# Designing a minibinder against a stress-response A/B barrel protein

The target was a stress-response A/B barrel domain-containing protein from Agaricomycetes.

Target sequence: MSTTSADPAISRFLGFKFKEGTTDEQKANAVKGLFKLYEDLARYVNQGPVGGKSLAQGPSRRFDYMFTVEFKNAAARDAFSASPEHEGGKTRLAPIVEDVLAYDYVKEEYGF

Starting binder sequence: QPFRFSPAERRYFRAEIDRAESKGLTYADLLRQFQRRVKNAPSEERRRRAMRRLRRLARFLAELIREGGGSGDDRILLRLFFV

The two are predicted to dock like this:
């Protein structure tokens, strides 16, 4: 019988679309800024960001970069979002980001 | 799935939004006010409550933006809250 976690880790999937005309240098700086955000708040984080540039091509491509993250639990994720460092991260990203996808979930184990 | 808010929560957040708009503040500005409430909370219990309210406000505002609310940059700034 498995022990049920009462306070499970929270996984996050992120996608970023940059504004048209954003240079490769600006995109690289944005990714560095995302990593800095998570490094500054690493006390709340189990893993990540892990990811990179989308391999998708053509007119249906929606997001340019994708990352996964894992937080220690829901309280840690909430504290992460409420932190002053997080506001700094938003400020660095907002000028060049056109769209963001962010989904939080609990990893499930499928025995099949 | 749609995020649900009780009638009391809707009244509370609507009042906060109306007050902010009367002062010329954006949804992003209102979020920053709630972040300051977390920073300034006098106890760990009050801090955790403030963090929950902040996240619930962010979700409430995200729904209003989907319905056409807010100002120009609010959409991206609100989505970045979840990053």
């Amino acid at each position: 019988m498995s022990t049920t976690s009462a306070d499970p880790a929270i996984s996050r999937f992120l996608g970023f679309k940059f504004k048209e005309g954003t240079t490769d240098e600006q995109k690289a700086n944005a990714v560095k800024g995302l990593f800095k955000l998570y490094e500054d708040l690493a006390r709340y984080v189990n893993q990540g960001p892990v990811g990179g540039k989308s391999l998708a091509q053509g007119p249906s491509r929606r997001f340019d970069y994708m990352f996964t993250v894992e937080f220690k639990n829901a309280a840690a994720r909430d504290a992460f979002s409420a932190s002053p460092e997080h506001e700094g991260g938003k400020t660095r990203l907002a000028p060049i980001v056109e769209d963001v996808l962010a989904y939080d979930y609990v990893k499930e184990e499928y025995g099949f | 799935q749609p995020f649900r808010f009780s009638p009391a929560e809707r009244r509370y957040f609507r009042a906060e939004i109306d007050r902010a708009e009367s002062k010329g503040l954006t949804y992003a500005d209102l979020l920053r006010q709630f972040q300051r409430r977390v920073k300034n909370a006098p106890s760990e219990e009050r801090r955790r409550r403030a963090m929950r309210r902040l996240r619930r406000l962010a979700r409430f505002l995200a729904e209003l933006i989907r319905e056409g609310g807010g100002s120009g940059d609010d959409r991206i700034l609100l989505r970045l809250f979840f990053v």

All structures and outcomes described here came from computational prediction, not from experimental measurement.

## 1. Leu77→Val

Following Leu77→Val in helix 4 of the binder, predicted binding to the target was reduced. Both side chains only grazed target Lys90 and Ala94, so the contacts did not explain the loss. Valine, being β-branched, may have suited the helix less well. The starting design remained the template.

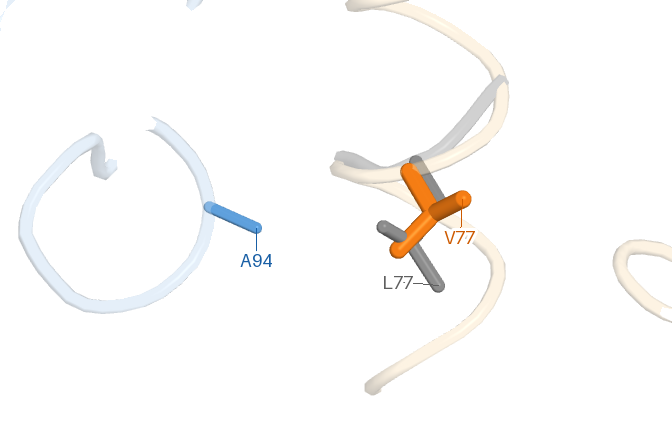
Leu77→Val beside target Ala94, with the old side chain in gray, the new one in orange and the target in blue. Throughout, dashed lines are the polar contacts of just the one model drawn; the text goes by what most predictions agree on, which may be fewer bonds.

## 2. Arg48→Val

As a variant of the template, the Arg48→Val mutant was predicted to be a stronger binder. Neither residue at this helix 3 position made lasting contact with the target, so any benefit was presumably indirect. This mutant became the template.

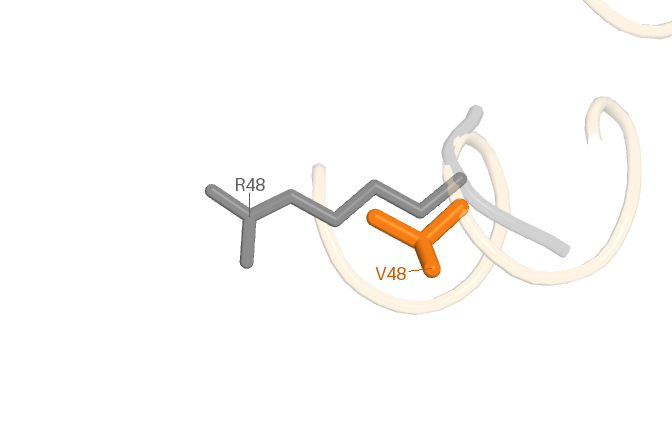
Arg48→Val, with no target residue close enough to be drawn.

## 3. Arg79→Gly

The modelled interaction of the Arg79→Gly mutant was weaker than that of the template. The arginine, in helix 4, had formed a salt bridge with target Asp99, whereas glycine merely brushed target Val100. Binder Val83 also lost its packing against Val100, although binder Gln35 and Ile76 gained contacts. Either the missing salt bridge or glycine's tendency to loosen helices could have been responsible. The mutation was discarded.

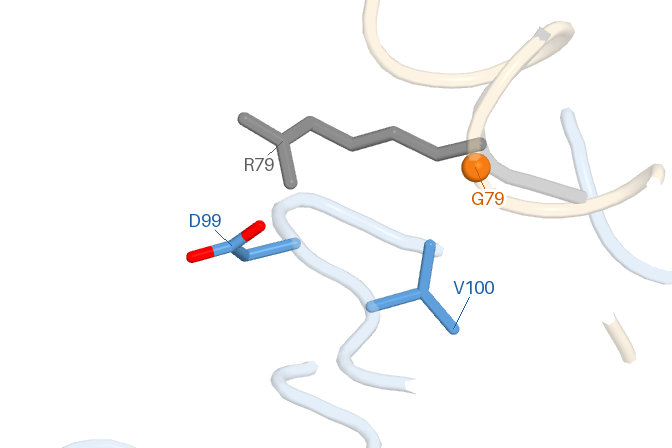
Arg79→Gly with target Asp99 and Val100.

## 4. Met51→Ala

Following Met51→Ala in helix 3, predicted binding was enhanced. Methionine had lain against target Asp78, Ala79 and Ala82, while alanine touched only Asp78. A small, helix-favoring residue may have fitted this helical stretch of the target more easily than a long, flexible one, despite touching less of it. The mutation joined Val48 in the template.

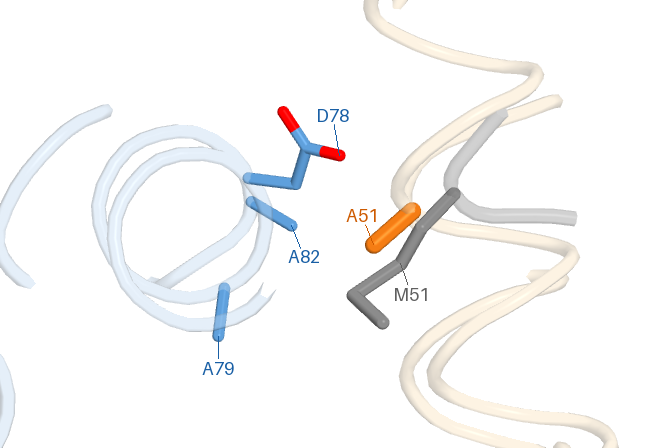
Met51→Ala with target Asp78, Ala79 and Ala82.

## 5. Arg75→Val, Ile76→Tyr and Phe81→Tyr

The mutant combining Arg75→Val, Ile76→Tyr and Phe81→Tyr was predicted to be a far weaker binder, and it could not be placed reliably on the target. All three positions lay in helix 4. Arg75 had formed a salt bridge with target Asp99 and a hydrogen bond to the Glu98 backbone, Ile76 had rested on target Val97, and Phe81 had met target Ser81 and His86. Lost charge pairing or added bulk might have been at fault, but no single mutation could be blamed. The template was kept.

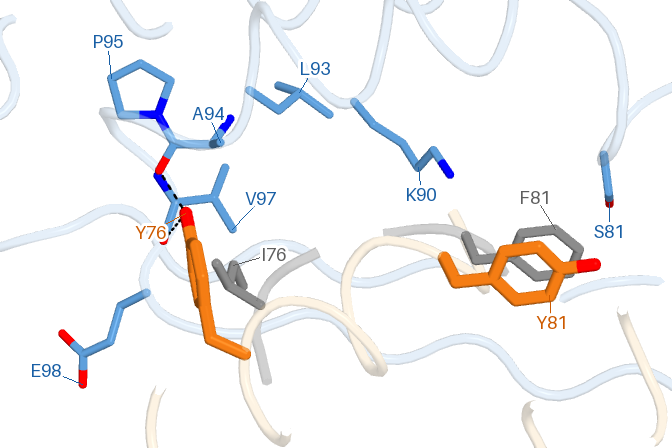
Ile76→Tyr and Phe81→Tyr with target residues including Ser81, Val97 and Glu98.

## 6. Leu77→Ala, Arg79→Lys and Leu80→Phe

With Leu77→Ala, Arg79→Lys and Leu80→Phe in helix 4, computed binding fell below that of the template. Ala77 stayed peripheral. Lys79 preserved the salt bridge to target Asp99 but not the arginine's hydrogen bond to the Val100 backbone. Phe80 kept the leucine's contacts with target Lys90, Leu93, Ala94 and Val100 and also reached Val97, which binder Ile76 no longer packed against. The ring may thus have displaced a neighbor, although its effect was not isolated. The salt bridge between binder Arg32 and target Glu87 also disappeared. None of the mutations was retained.

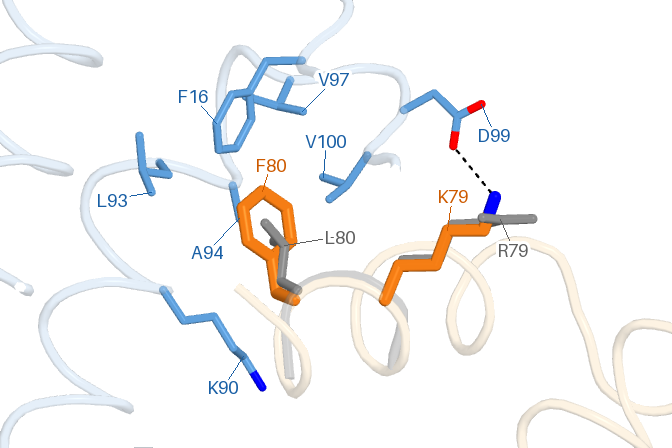
Leu80→Phe and Arg79→Lys with target residues including Leu93, Val97, Asp99 and Val100.

## 7. Glu45→Ala, Leu54→Phe and Leu77→Ile

Following Glu45→Ala and Leu54→Phe in helix 3 and Leu77→Ile in helix 4, predicted binding was greatly reduced. Position 45 stayed clear of the target, Phe54 sat on target Ala82 as leucine had, and Ile77 only skimmed target Lys90. Binder Arg55 and Ile76 gained contacts, but binder Arg32 lost its salt bridge to target Glu87 and binder Val83 left target Leu14. These modest shifts did not clearly account for so large a loss, and the template stood.

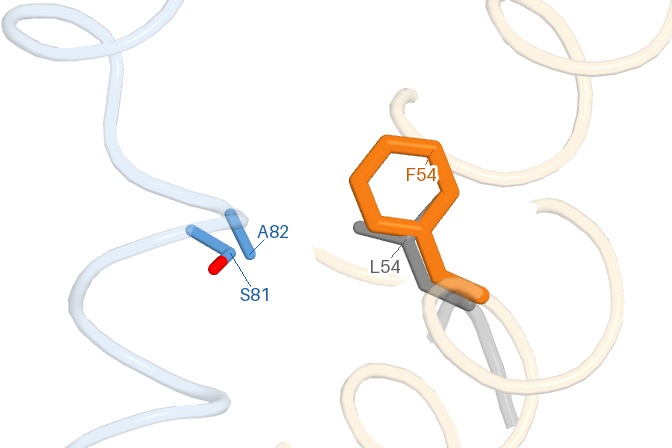
Leu54→Phe with target Ser81 and Ala82.

## 8. Phe82→Leu

As a variant of the template, the Phe82→Leu mutant was expected to be a much weaker binder, and no dependable binding mode emerged. Phe82, at the end of helix 4, had formed a backbone hydrogen bond with target Arg12. Leucine has the same backbone groups, so the ring presumably mattered in another way, perhaps by holding the binder's C-terminus in position. Phenylalanine was retained.

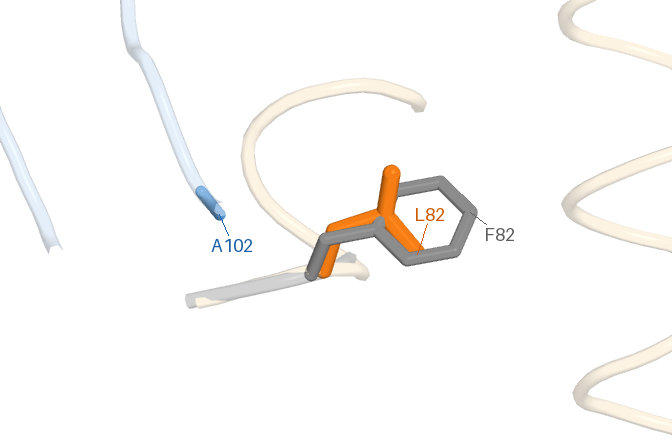
Phe82→Leu beside target Ala102.

## 9. Gln35→Val, Leu78→Ile and Arg79→Ala

The modelled interaction of the mutant carrying Gln35→Val, Leu78→Ile and Arg79→Ala was stronger than that of the template. In helix 2, Val35 packed against target Glu87, to which glutamine had hydrogen-bonded. Position 78 made no persistent contact before or after. Ala79 gave up the arginine's bonds to target Asp99 and Val100, leaving only a light touch on Val100, and binder Arg32 lost its salt bridge to Glu87.

The gain could not be assigned to one mutation, but neither salt bridge was evidently indispensable. Glycine at position 79 may therefore have suffered partly from flexibility, since alanine favors a helix. All three mutations entered the template.

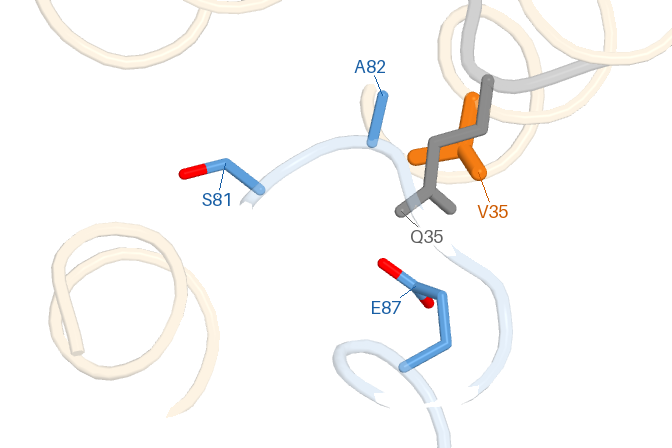
Gln35→Val with target Ser81, Ala82 and Glu87.

## 10. Arg32→Tyr, Ala79→Phe and Phe82→Leu

Following Arg32→Tyr, Ala79→Phe and Phe82→Leu, predicted binding was sharply reduced, and the binder's placement became uncertain. Arg32 in helix 2 and Ala79 in helix 4 had made only marginal contact with target Glu87 and Val100, respectively. Phe82→Leu had produced a similar collapse by itself, so little could be learned about the two new aromatic residues. The mutant was set aside.

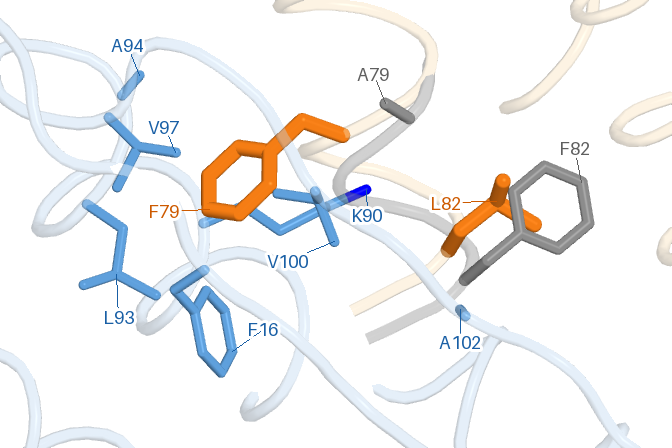
Ala79→Phe and Phe82→Leu with target residues including Phe16, Val100 and Ala102.

## 11. Leu77→Glu

The Leu77→Glu mutant was predicted to be about as effective a binder as the template. Leucine's faint contacts with target Lys90 and Ala94 gave way to a carboxylate near the like-charged target Glu87. Binder Val35 and Leu80 lost packing against Glu87 and Val100, respectively. Glutamate forms helices well, so its tolerance where valine had fared worse suggested that helix preference mattered more here than hydrophobicity. The template was unchanged.

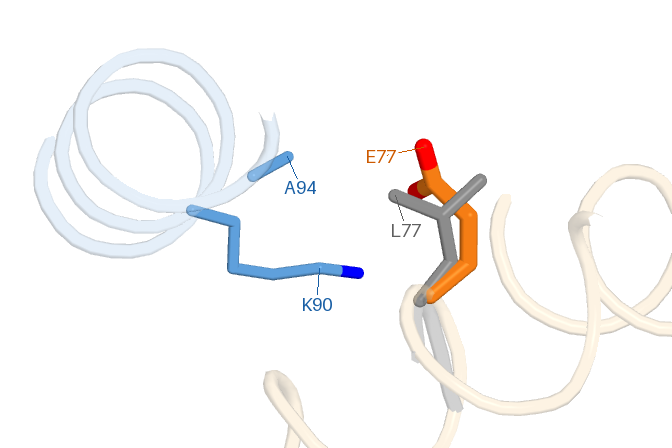
Leu77→Glu with target Lys90 and Ala94.

## 12. Leu31→Asp

Computed binding of the Leu31→Asp mutant roughly matched that of the template. Leucine, in helix 2, had scarcely reached target Lys90. Aspartate formed a salt bridge with it but also approached target Glu87, so attraction and repulsion may have cancelled. Binder Ile76 and Leu77 gained packing against target Ala94, without net benefit. The mutation was not adopted.

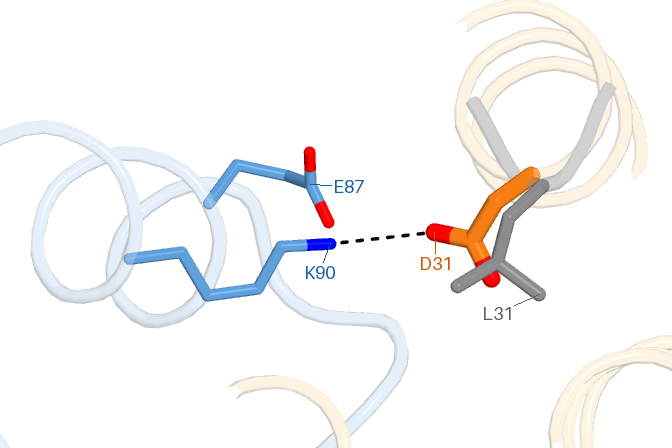
Leu31→Asp with target Glu87 and Lys90.

## 13. Phe81→Asp

Following Phe81→Asp in helix 4, predicted binding was greatly reduced. Phenylalanine had packed against target Ser81 and made a backbone hydrogen bond to target His86. Aspartate lost both contacts and paired with target Lys90, close to the negative charge of Glu87. Binder Arg55 gained packing against target Asp78. A carboxylate may have been harder to accommodate here than at the more peripheral position 31. The template was kept.

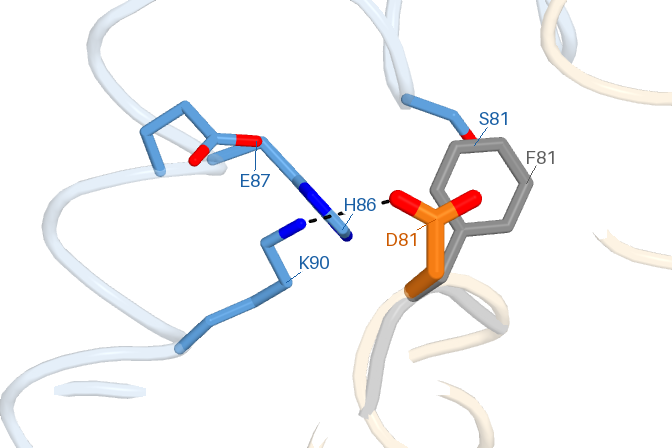
Phe81→Asp with target Ser81, His86, Glu87 and Lys90.

## 14. Phe81→Ser

As a variant of the template, the Phe81→Ser mutant was expected to bind about equally well. The new serine also gave up the contacts with target Ser81 and His86, resting instead against target Lys90. The ring thus appeared dispensable, which pointed to aspartate's charge as the likelier cause of the preceding loss. With no gain from serine, Phe81 stayed.

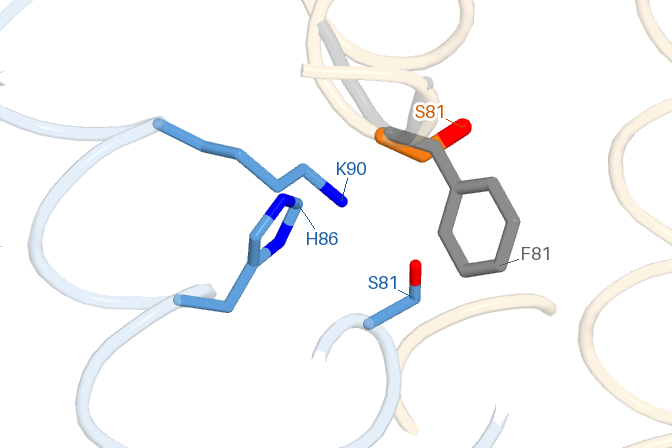
Phe81→Ser with target Ser81, His86 and Lys90.

## 15. Arg32→Met, Arg55→Leu and Phe82→Val

The modelled interaction of the mutant carrying Arg32→Met, Arg55→Leu and Phe82→Val was far weaker than that of the template, with no reliable arrangement of the complex. Arg32 had only grazed target Glu87. Arg55, in helix 3, had formed a salt bridge with target Asp104 and packed against target Arg77, despite the positive charges of Arg77 and Arg12 nearby. Leucine could not replace that bridge, but removal of the Phe82 ring might alone have sufficed for the loss. The mutations were discarded.

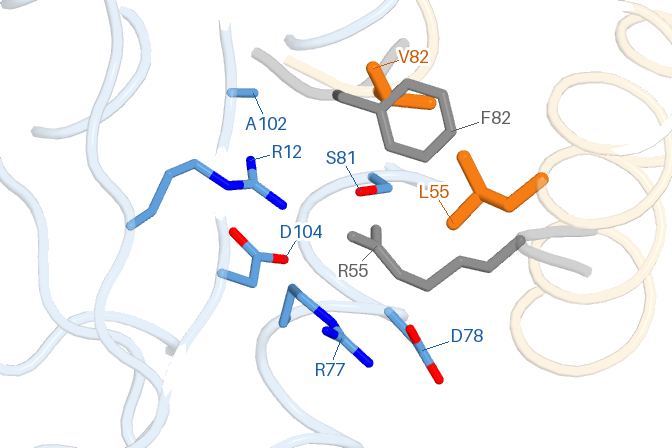
Arg55→Leu and Phe82→Val with target residues including Arg12, Arg77 and Asp104.

## 16. Arg32→Lys, Phe81→Asp and Phe82→Tyr

Following Arg32→Lys, Phe81→Asp and Phe82→Tyr, predicted binding was greatly reduced and the binder shifted on the target. Lys32 met target Thr91, Asp81 again lay by target Lys90 and Glu87, and Tyr82 preserved the backbone hydrogen bond to target Arg12. Binder Val38 and Leu54 left target Ala82, and binder Ala51 left target Asp78, while helix 2 found new contacts at target Pro84, Glu87 and Gly88. Phe81→Asp had been very damaging alone, so the merit of Tyr82 remained unknown. The template was retained.

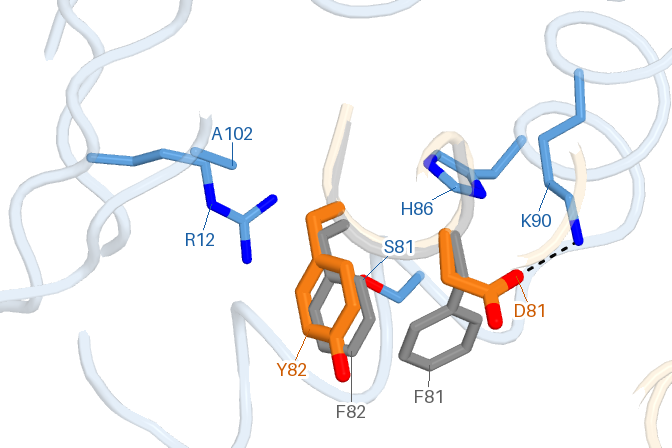
Phe81→Asp and Phe82→Tyr with target residues including Arg12, His86 and Lys90.

## The final design and the target's preferences

The best design was mutant 9, which carried Gln35→Val, Arg48→Val, Met51→Ala, Leu78→Ile and Arg79→Ala. It was predicted to bind far better than the starting design, and its interface was modelled with confidence.

Final binder sequence: QPFRFSPAERRYFRAEIDRAESKGLTYADLLRQFVRRVKNAPSEERRVRAARRLRRLARFLAELIREGGGSGDDRILIALFFV

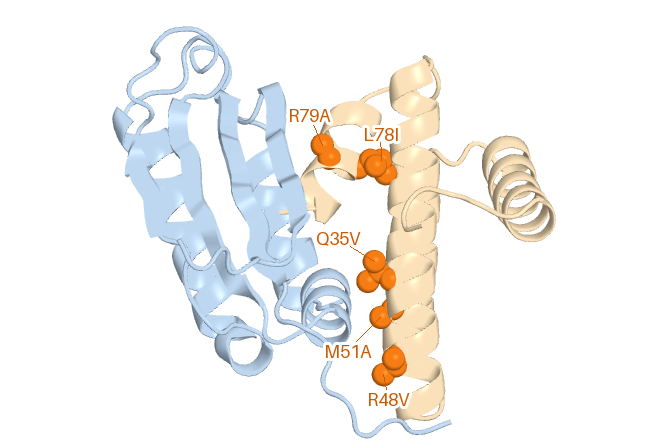
The final complex, with the target in pale blue, the binder in pale orange and side chains differing from the start as orange spheres.

The predictions favored an interface carried by helix 4 and the binder's C-terminus. Aliphatic Ile76 covered target Val97, and Leu80 lay among target Lys90, Leu93, Ala94 and Val100. Binder Phe82 and Val83 made backbone hydrogen bonds to target Arg12, while Val83 also bonded to target Tyr38 and packed against Leu14, Phe16 and Val100. Binder Arg75 and Arg55 supplied positive partners for target Asp99 and Asp104. Of these positions, only 82 was tested alone, and it preferred phenylalanine to leucine.

Along the target's helical surface, the favored design used compact nonpolar residues: binder Val35 against Glu87, Val38 and Leu54 against Ala82, and Ala51 against Asp78. Alanine outperformed methionine at binder position 51, as valine did arginine at the noncontacting position 48. Position 81 accepted either of the neutral residues phenylalanine and serine.

The predictions argued against aspartate at 81, glycine at 79, valine at 77 and loss of the ring at 82. They also gave no reason to pursue extra salt bridges to target Lys90, none of which improved modelled binding.